Student: The target is a phage tail protein from Bacillaceae: MAEMYMGSIVAWPAPFAPKYWAFCNGQELPIQQNQALFAVLGNRYGGDGKNTFCLPNLNGRVPVGACGNGGMGGTIPQGVTPCNLGQTGGVEKITLSPLNMPQHTHSATTSTSNLTVSNMNVAIPASSQGGGSNSPNNASLAASVDQGMGTADFYTAGTTDTNLKPFSVSGGTVSGNVTTTIAPAGQLAPSALDIRQPFQALNFIICIQGIFPSQQ

The starting nanobody, numbered sequentially along its chain, is: QVQLVESGGGMVQPGGSLRLSCAASGFTIGEYFLSWVRRAPGKGPEWVSTIYAGDGSTSYADSVKGRFTISRDNAKNTLYLQMNSLKPEDTALYYCTANERVPKPGSGGGNLYWGQGTQVTVSS

Here is the predicted structure of the unmutated complex.
């Protein structure tokens, strides 16, 4: 049996804990039967601190060097968030929101080609009947009627029954708006992303009976 | 400035008694688990006794039960160990420790302080 300090934690590949060791499963222990171990661990890992305390719970967790309250051996490195001895934290999965995306734009191209107005014709009403007027005011063309003296009536204020030969109209201006909308993309409620590193699971065991540590 | 200072050690014959004191300064002991630990010559440290300063709950190693009594005085900020019926095997350097009770364990933390020790020698 190797002598180890009480409270030592080691990685362990077997599914059983050796004599004098326990798995770091966060189990609650009575202080009365584990007084020396309690003097080392305190209740920083759990328990009420009067009748019970807990072992560390490393199930599914990576140990991190403490660098805050209770992390006695060093300064907090630049860029590191402090973590107290016995503190737990971190997450395995995250859900992205629009706040996680940088501001960005999408290019949109709207094109038109050779817009035309088709089937537009002008048909000037006319009468095949003889005209009754030589005045164009409010009148349509009609068959000419000789009035003598080199004049002719070729307008009518009456009803019309035909058209001059229709002709196509060209030119003019097309105005208005073309609106392009872009539909949203992505999931309204996206699935969580798993952000865990590749890993190999081992147990962790803690020495519950061994050499009581001292500070020197 | 935090200190734990042990006193009251000395030489005594087997069957004698000593009273050790551990004066704390720079912090208040009221929420601390206070312990005595001893180191005999050529041996590793051994836990002796613990008291919770908040309610006075005590515990003892089997080797000292019935002979040693741990106590504290919160007003004087001091831990004591009354040692009776001393044996040569009790010869050691005696340290006190203070381990802070953590009311919310999930947030971690808690201070742990050690003293420098006081020598107890039991010899005929």
């Amino acid at each position: 049996m190797a002598e180890m300090y009480m409270g030592s934690i080691v990685a362990w590949p077997a599914p059983f804990a050796p004599k004098y060791w326990a798995f770091c499963n966060g189990q609650e222990l009575p202080i009365q039967q584990n007084q020396a171990l309690f003097a080392v661990l305190g209740n920083r890992y759990g328990g009420d601190g009067k009748n019970t305390f807990c072992l560390p719970n490393l199930n599914g967790r990576v140990p991190v060097g403490a660098c805050g309250n209770g992390g006695m051996g060093g300064t907090i490195p630049q860029g590191v968030t402090p973590c107290n001895l016995g503190q737990t934290g971190g997450v395995e999965k995250i859900t992205l929101s629009p706040l996680n995306m940088p501001q960005h734009t999408h290019s949109a191209t709207t094109s038109t080609s050779n817009l035309t107005v088709s089937n537009m014709n002008v048909a000037i009403p006319a009468s095949s009947q003889g005209g009754g007027s030589n005045s164009p005011n409010n009148a349509s063309l009609a068959a000419s009627v000789d009035q003598g003296m080199g004049t002719a009536d070729f307008y009518t204020a009456g009803t019309t029954d035909t058209n001059l030969k229709p002709f196509s109209v060209s030119g003019g201006t097309v105005s208005g708006n073309v609106t392009t909308t872009i539909a949203p993309a992505g999931q309204l409620a996206p699935s969580a992303l798993d952000i865990r590193q590749p890993f190999q699971a081992l147990n962790f065991i803690i020495c519950i009976q061994g050499i009581f540590p001292s500070q020197q | 400035q935090v200190q734990l200072v042990e006193s009251g050690g000395g030489m005594v014959q087997p069957g004698g008694s000593l009273r050790l004191s551990c004066a704390a300064s720079g912090f208040t002991i009221g929420e601390y688990f206070l312990s005595w630990v001893r180191r005999a010559p050529g041996k590793g440290p051994e836990w002796v006794s613990t008291i919770y300063a908040g309610d006075g709950s005590t515990s003892y190693a089997d080797s000292v039960k019935g002979r040693f009594t741990i106590s504290r005085d919160n007003a004087k900020n001091t831990l004591y160990l009354q040692m009776n019926s001393l044996k040569p095997e009790d010869t050691a350097l005696y340290y006190c420790t203070a381990n802070e009770r953590v009311p919310k364990p999930g947030s971690g933390g808690g201070n742990l302080y050690w003293g420098q020790g006081t020598q107890v020698t039991v010899s005929s």

Tutor: Every structure and outcome here reflects a computed prediction of the interface rather than a measurement.

Student: How does a candidate with G109K and G110Q in the binder's CDR3 fare?

Tutor: Predicted binding is far weaker. The backbone of binder G109 originally hydrogen-bonds to target R44 and L85, while G110 grazes the surface. After the swaps, no reliable pose emerges. The loop may lack room for long side chains, though neither swap is isolated. The start remains the incumbent, our best design so far.

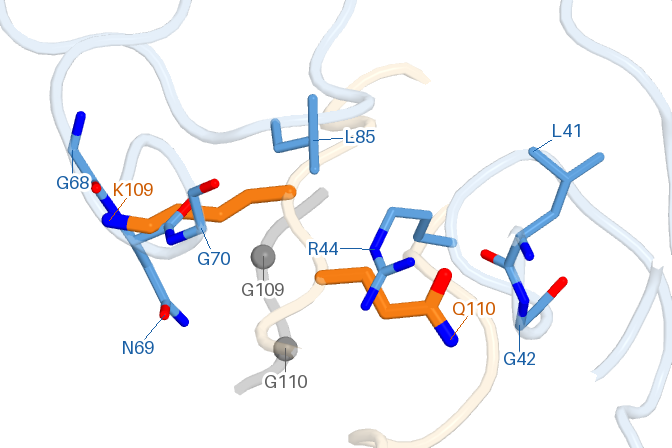
G109K and G110Q are overlaid on the starting pose, with old side chains gray, new ones orange, and target residues including R44, N69 and L85 blue. Here and below, any dashes link polar atoms that lie close in one sampled model; the description keeps to bonds found in a majority of the models.

Student: What about S107V, in the same loop?

Tutor: Predicted binding is essentially unchanged. Serine only brushes target N84 and Q87. With valine, the backbone hydrogen-bonds to N84, but binder P105 stops resting against target G46. Gain and loss may cancel, and the swap is not kept.

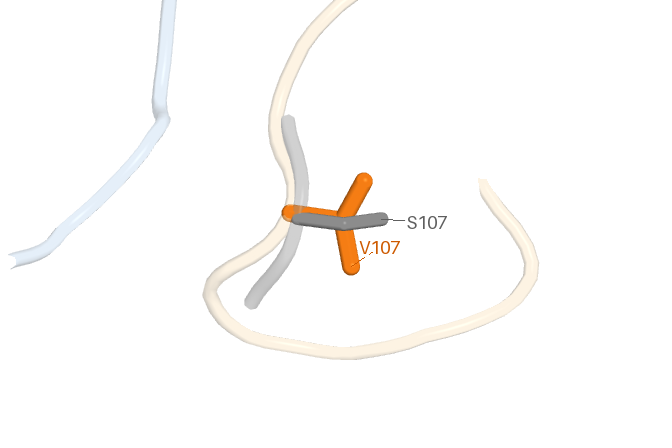
The binder's S107V swap is shown close up.

Student: And G108M with G110F?

Tutor: That candidate is far inferior by the score. Binder G108 lightly touches target R44 and the stretch from N84 to Q87, and G110 also lies near R44. With methionine and phenylalanine, the binder cannot be placed confidently, perhaps because their bulk keeps the loop from settling.

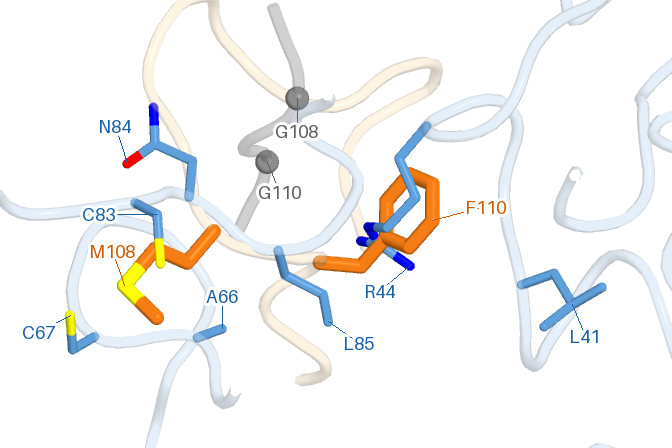
G108M and G110F are overlaid on the incumbent's pose near target R44, N84 and L85.

Student: What does F33G do in CDR1?

Tutor: Predicted affinity decreases sharply. The binder's phenylalanine lies against target F38 and G49, and with glycine there is no dependable pose. Since this swap comes alone, the ring's hydrophobic packing looks important.

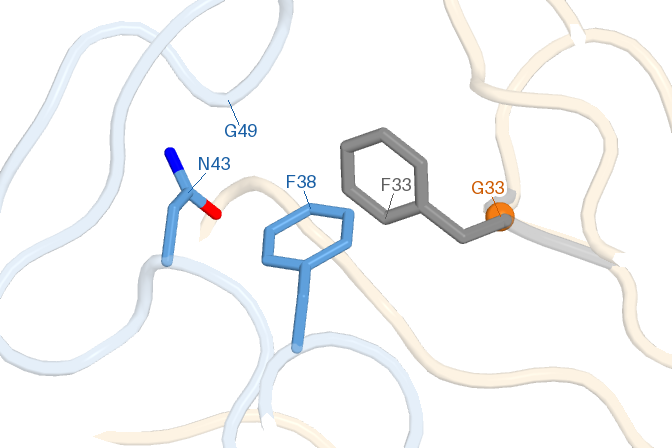
F33G is overlaid on the incumbent's pose beside target F38, N43 and G49.

Student: How about N99V and N111K in CDR3?

Tutor: Predicted binding is greatly reduced. Binder N99 hydrogen-bonds to target R44 and the backbone of A39, whereas N111 only skims target R44 and N69. The new pose is uncertain. Valine's side chain cannot make those bonds, and lysine brings positive charge near an arginine, so either could contribute.

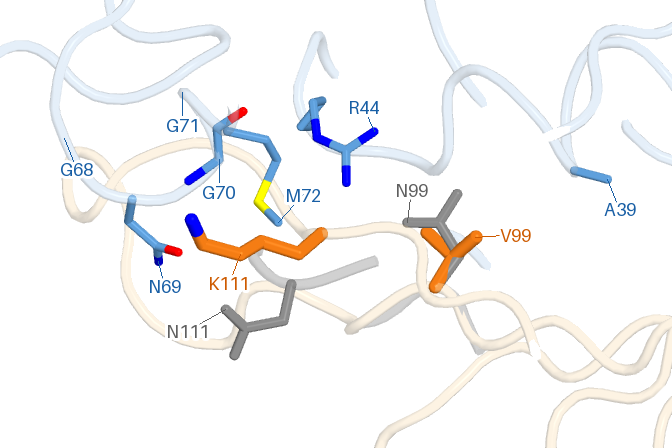
N99V and N111K are overlaid on the incumbent's pose near target A39, R44 and N69.

Student: What happens with Y52L in CDR2?

Tutor: Predicted binding is much stronger. Tyrosine lies against target K50, while leucine contacts both K50 and F38. Binder F33 also gains packing with target N43, and binder N99 gains a hydrogen bond to the backbone of target V40. The smaller, nonpolar side chain may let the binder sit more snugly on this helix. This candidate becomes the incumbent.

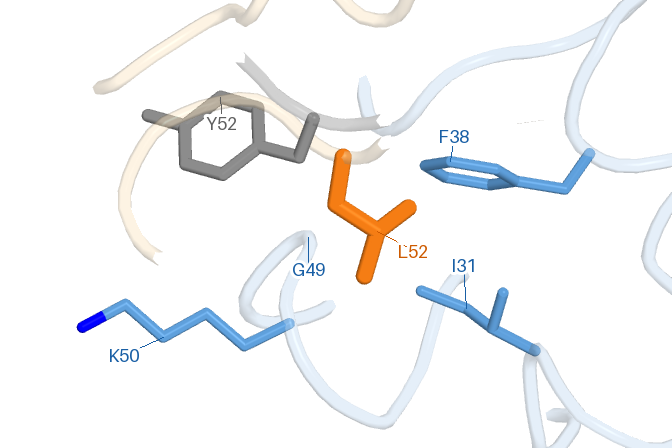
Y52L appears with target I31, F38, G49 and K50.

Student: And R101H with G110E in CDR3?

Tutor: Predicted affinity decreases steeply. In the incumbent, R101 only grazes target N43 and D48, and the G110 backbone hydrogen-bonds to target R44. The candidate has no trustworthy pose. Glutamate might seem a good partner for arginine, but glycine's compactness or flexibility may matter more, and R101H could share the blame.

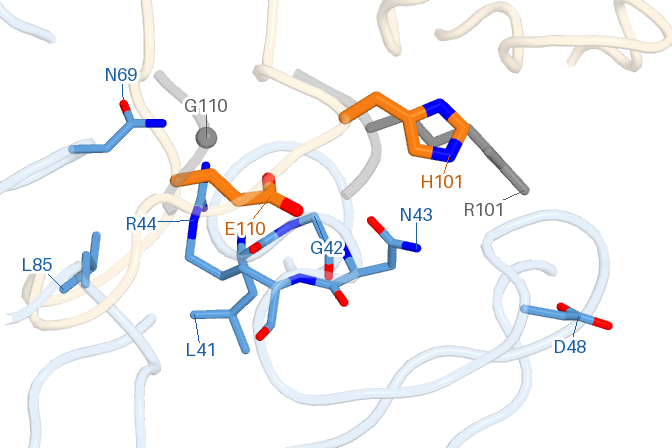
R101H and G110E are overlaid on the incumbent's pose near target N43, R44 and D48.

Student: What comes of S35W in CDR1 with S59N in CDR2?

Tutor: Predicted binding is weaker. Binder S35 scarcely reaches target A39, whereas tryptophan presses against F38 and A39. Asparagine at 59 keeps serine's packing with target Q35 but loses its hydrogen bond. Although CDR3 gains contacts with target Y45 and N84, binder W47 loses target A36 and F212, and binder N99 loses its bond to target V40. The added bulk may create contacts at the expense of existing ones.

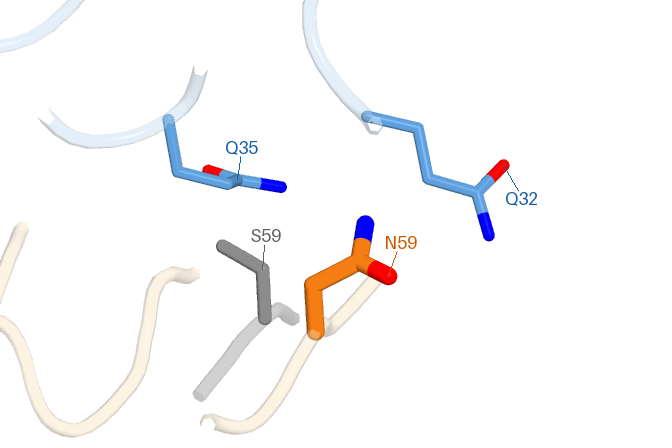
S59N appears with target Q32 and Q35.

Student: How does S59K fare alongside E100K in CDR3?

Tutor: It is far inferior by the score. Binder S59 hydrogen-bonds to target Q35, and E100 sits at the edge of target N43 and R44. With both lysines, placement becomes unreliable. Reversing a charge near R44 could cause repulsion, and disturbing the Q35 bond could add to the cost.

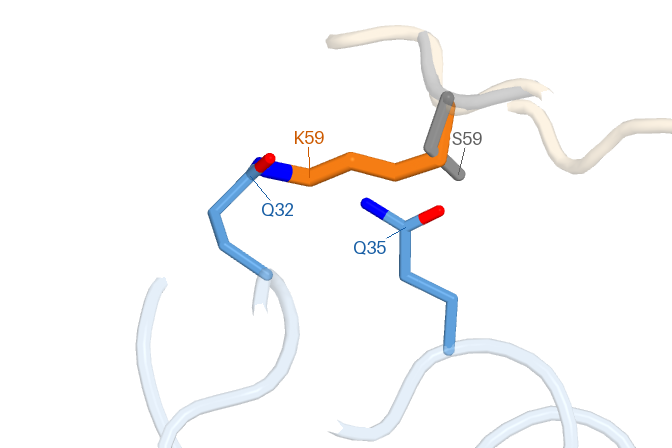
S59K is overlaid on the incumbent's pose beside target Q32 and Q35.

Student: What about L52Y with G109L?

Tutor: Predicted binding is much weaker, with no convincing pose. Restoring tyrosine gives up the leucine that contacts target F38, which the earlier comparison favors. Leucine at 109 may also crowd the spot where the binder's backbone bonds to target R44 and L85, but its share is unknown.

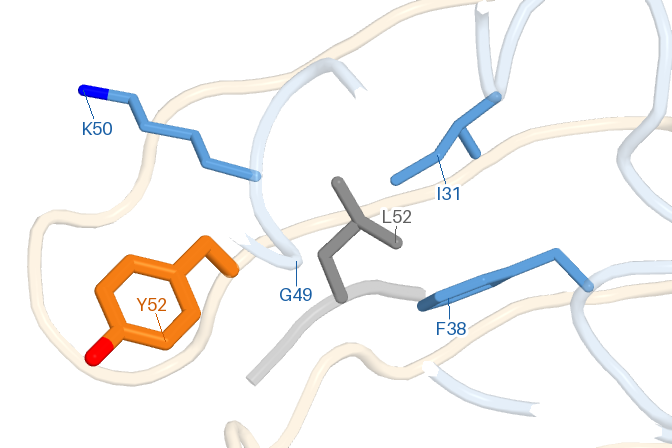
L52Y appears with target I31, F38, G49 and K50.

Student: And L52I with G110Y?

Tutor: Predicted binding is sharply reduced. The incumbent's L52 nestles against target F38 and K50, and its G110 backbone bonds to target R44, but the candidate's contacts cannot be assigned reliably. Isoleucine branches closer to the backbone and may fit differently. Still, every candidate replacing G110 so far fares badly, which casts suspicion on the tyrosine.

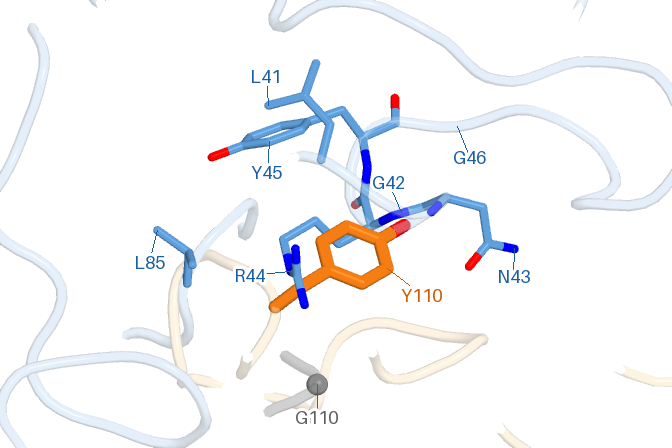
G110Y is overlaid on the incumbent's pose near target N43, R44 and L85.

Student: What do V102L and S107L do in CDR3?

Tutor: Predicted affinity decreases greatly. Like valine, leucine at 102 lies against target R44 and makes a backbone hydrogen bond to N43. Binder position 107 still just brushes target N84 and Q87. Binder N99 loses its bond to target V40, but the contacts do not really explain so large a drop.

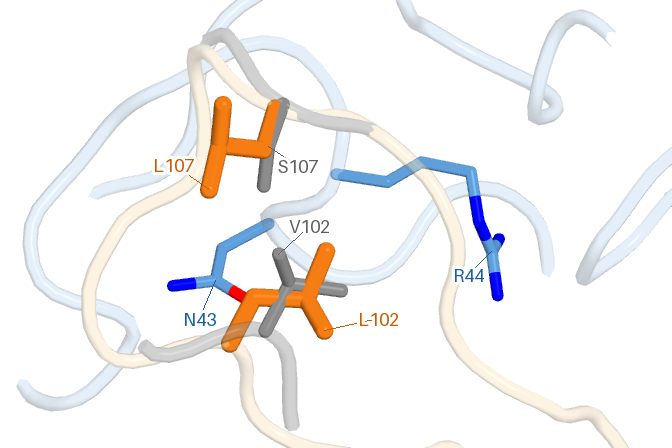
V102L and S107L appear with target N43 and R44.

Student: How about G108H with G110Q?

Tutor: By the score, that candidate is far inferior. Binder G108 skirts the target loop around L85, and G110 bonds through its backbone to target R44. Their replacements yield no dependable pose. Polar residues fare poorly here just as hydrophobic ones do, suggesting a problem of space or backbone shape.

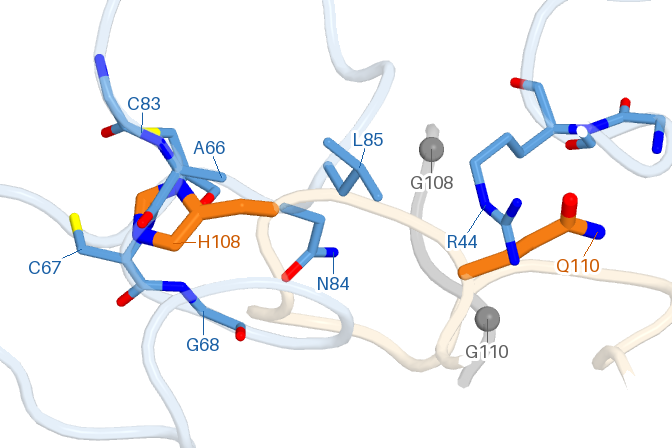
G108H and G110Q are overlaid on the incumbent's pose near target R44, N84 and L85.

Student: What does V102Y do alone?

Tutor: Predicted binding is far weaker. Valine fits against target R44 while its backbone bonds to N43, and tyrosine leaves the pose unresolved. The site probably suits a compact side chain, which would also fit the result for the candidate containing V102L.

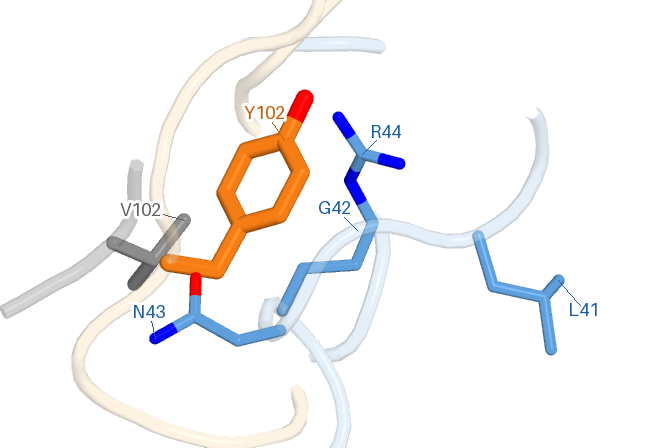
V102Y is overlaid on the incumbent's pose beside target L41, G42, N43 and R44.

Student: And N99L with S107P?

Tutor: Predicted binding is heavily reduced, and no reliable pose remains. Leucine resembles asparagine in size but lacks the amide that bonds to target A39, V40 and R44. Binder S107 makes little contact, yet proline could restrict the loop's shape. The two effects cannot be separated.

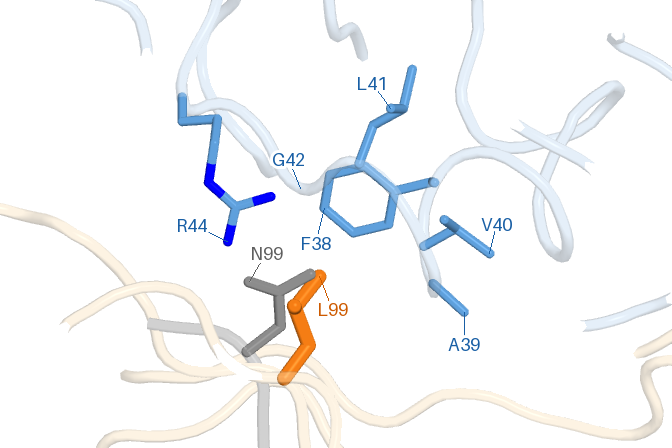
N99L appears with target residues including A39, V40 and R44.

Student: What happens with S59V and R101Y?

Tutor: Predicted affinity decreases. Valine still touches target Q35 but lacks serine's hydrogen-bonding hydroxyl. Tyrosine settles against target N43, which arginine only grazes, and binder G106 gains a backbone bond to target T88. These gains apparently do not offset losing the Q35 bond or the positive charge near target D48.

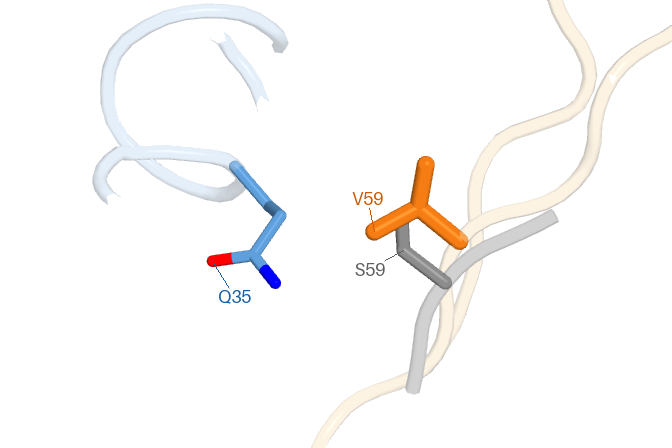
S59V appears beside target Q35.

Student: How do P105G and L112Y fare in CDR3?

Tutor: Predicted binding is improved. Leucine at 112 hardly reaches target A39 and V40, whereas tyrosine lies against both and hydrogen-bonds to the A39 backbone. Glycine at 105 gives up proline's contact with target G46, and the bonds from binder S59 to target Q35 and binder N99 to target V40 also disappear. Tyrosine's fit on the helix plausibly outweighs these losses, though added loop flexibility may help too. Both swaps enter the incumbent.

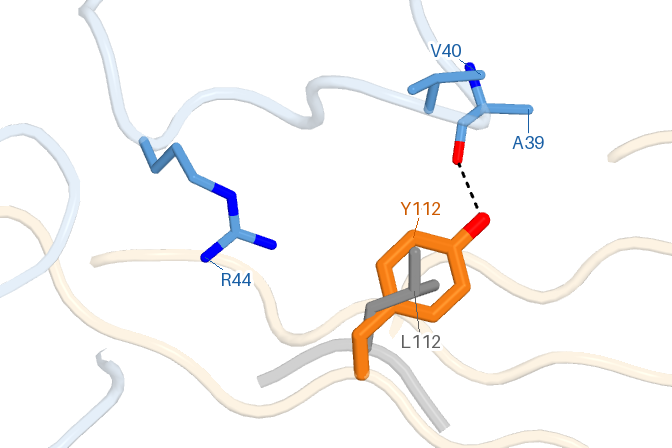
L112Y appears with target A39, V40 and R44.

Student: Which design is best overall?

Tutor: The one carrying Y52L, P105G and L112Y, which has a confidently modelled interface and far stronger predicted binding than the start: QVQLVESGGGMVQPGGSLRLSCAASGFTIGEYFLSWVRRAPGKGPEWVSTILAGDGSTSYADSVKGRFTISRDNAKNTLYLQMNSLKPEDTALYYCTANERVPKGGSGGGNYYWGQGTQVTVSS

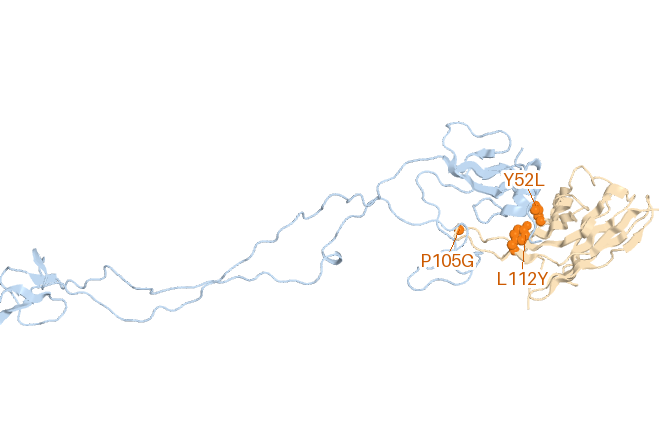
The final complex shows the target in pale blue, the binder in pale orange, and side chains that differ from the start as orange spheres.

Student: What does this target want from a binder?

Tutor: The predictions favor well-fitted hydrophobic side chains around the target helix containing F38, A39 and V40. On the binder, that means phenylalanine at 33, leucine rather than tyrosine at 52, and probably tyrosine at 112, which adds a hydrogen bond. Binder framework residues V37, P45, W47 and W114 supply nonpolar packing along target F212 to Q215, though no swap tests them.

Around target R44, the predictions favor a hydrogen-bonding asparagine at binder position 99, a compact valine at 102, and glycines at 108 to 110, which bring the backbone close to target R44 and L85. The evidence for N99 and the glycines comes only from paired swaps.

They disfavor removing the ring at 33 or enlarging 102 and, less certainly, replacing those glycines, making 99 nonpolar, adding bulk at 35 or placing lysines near target R44.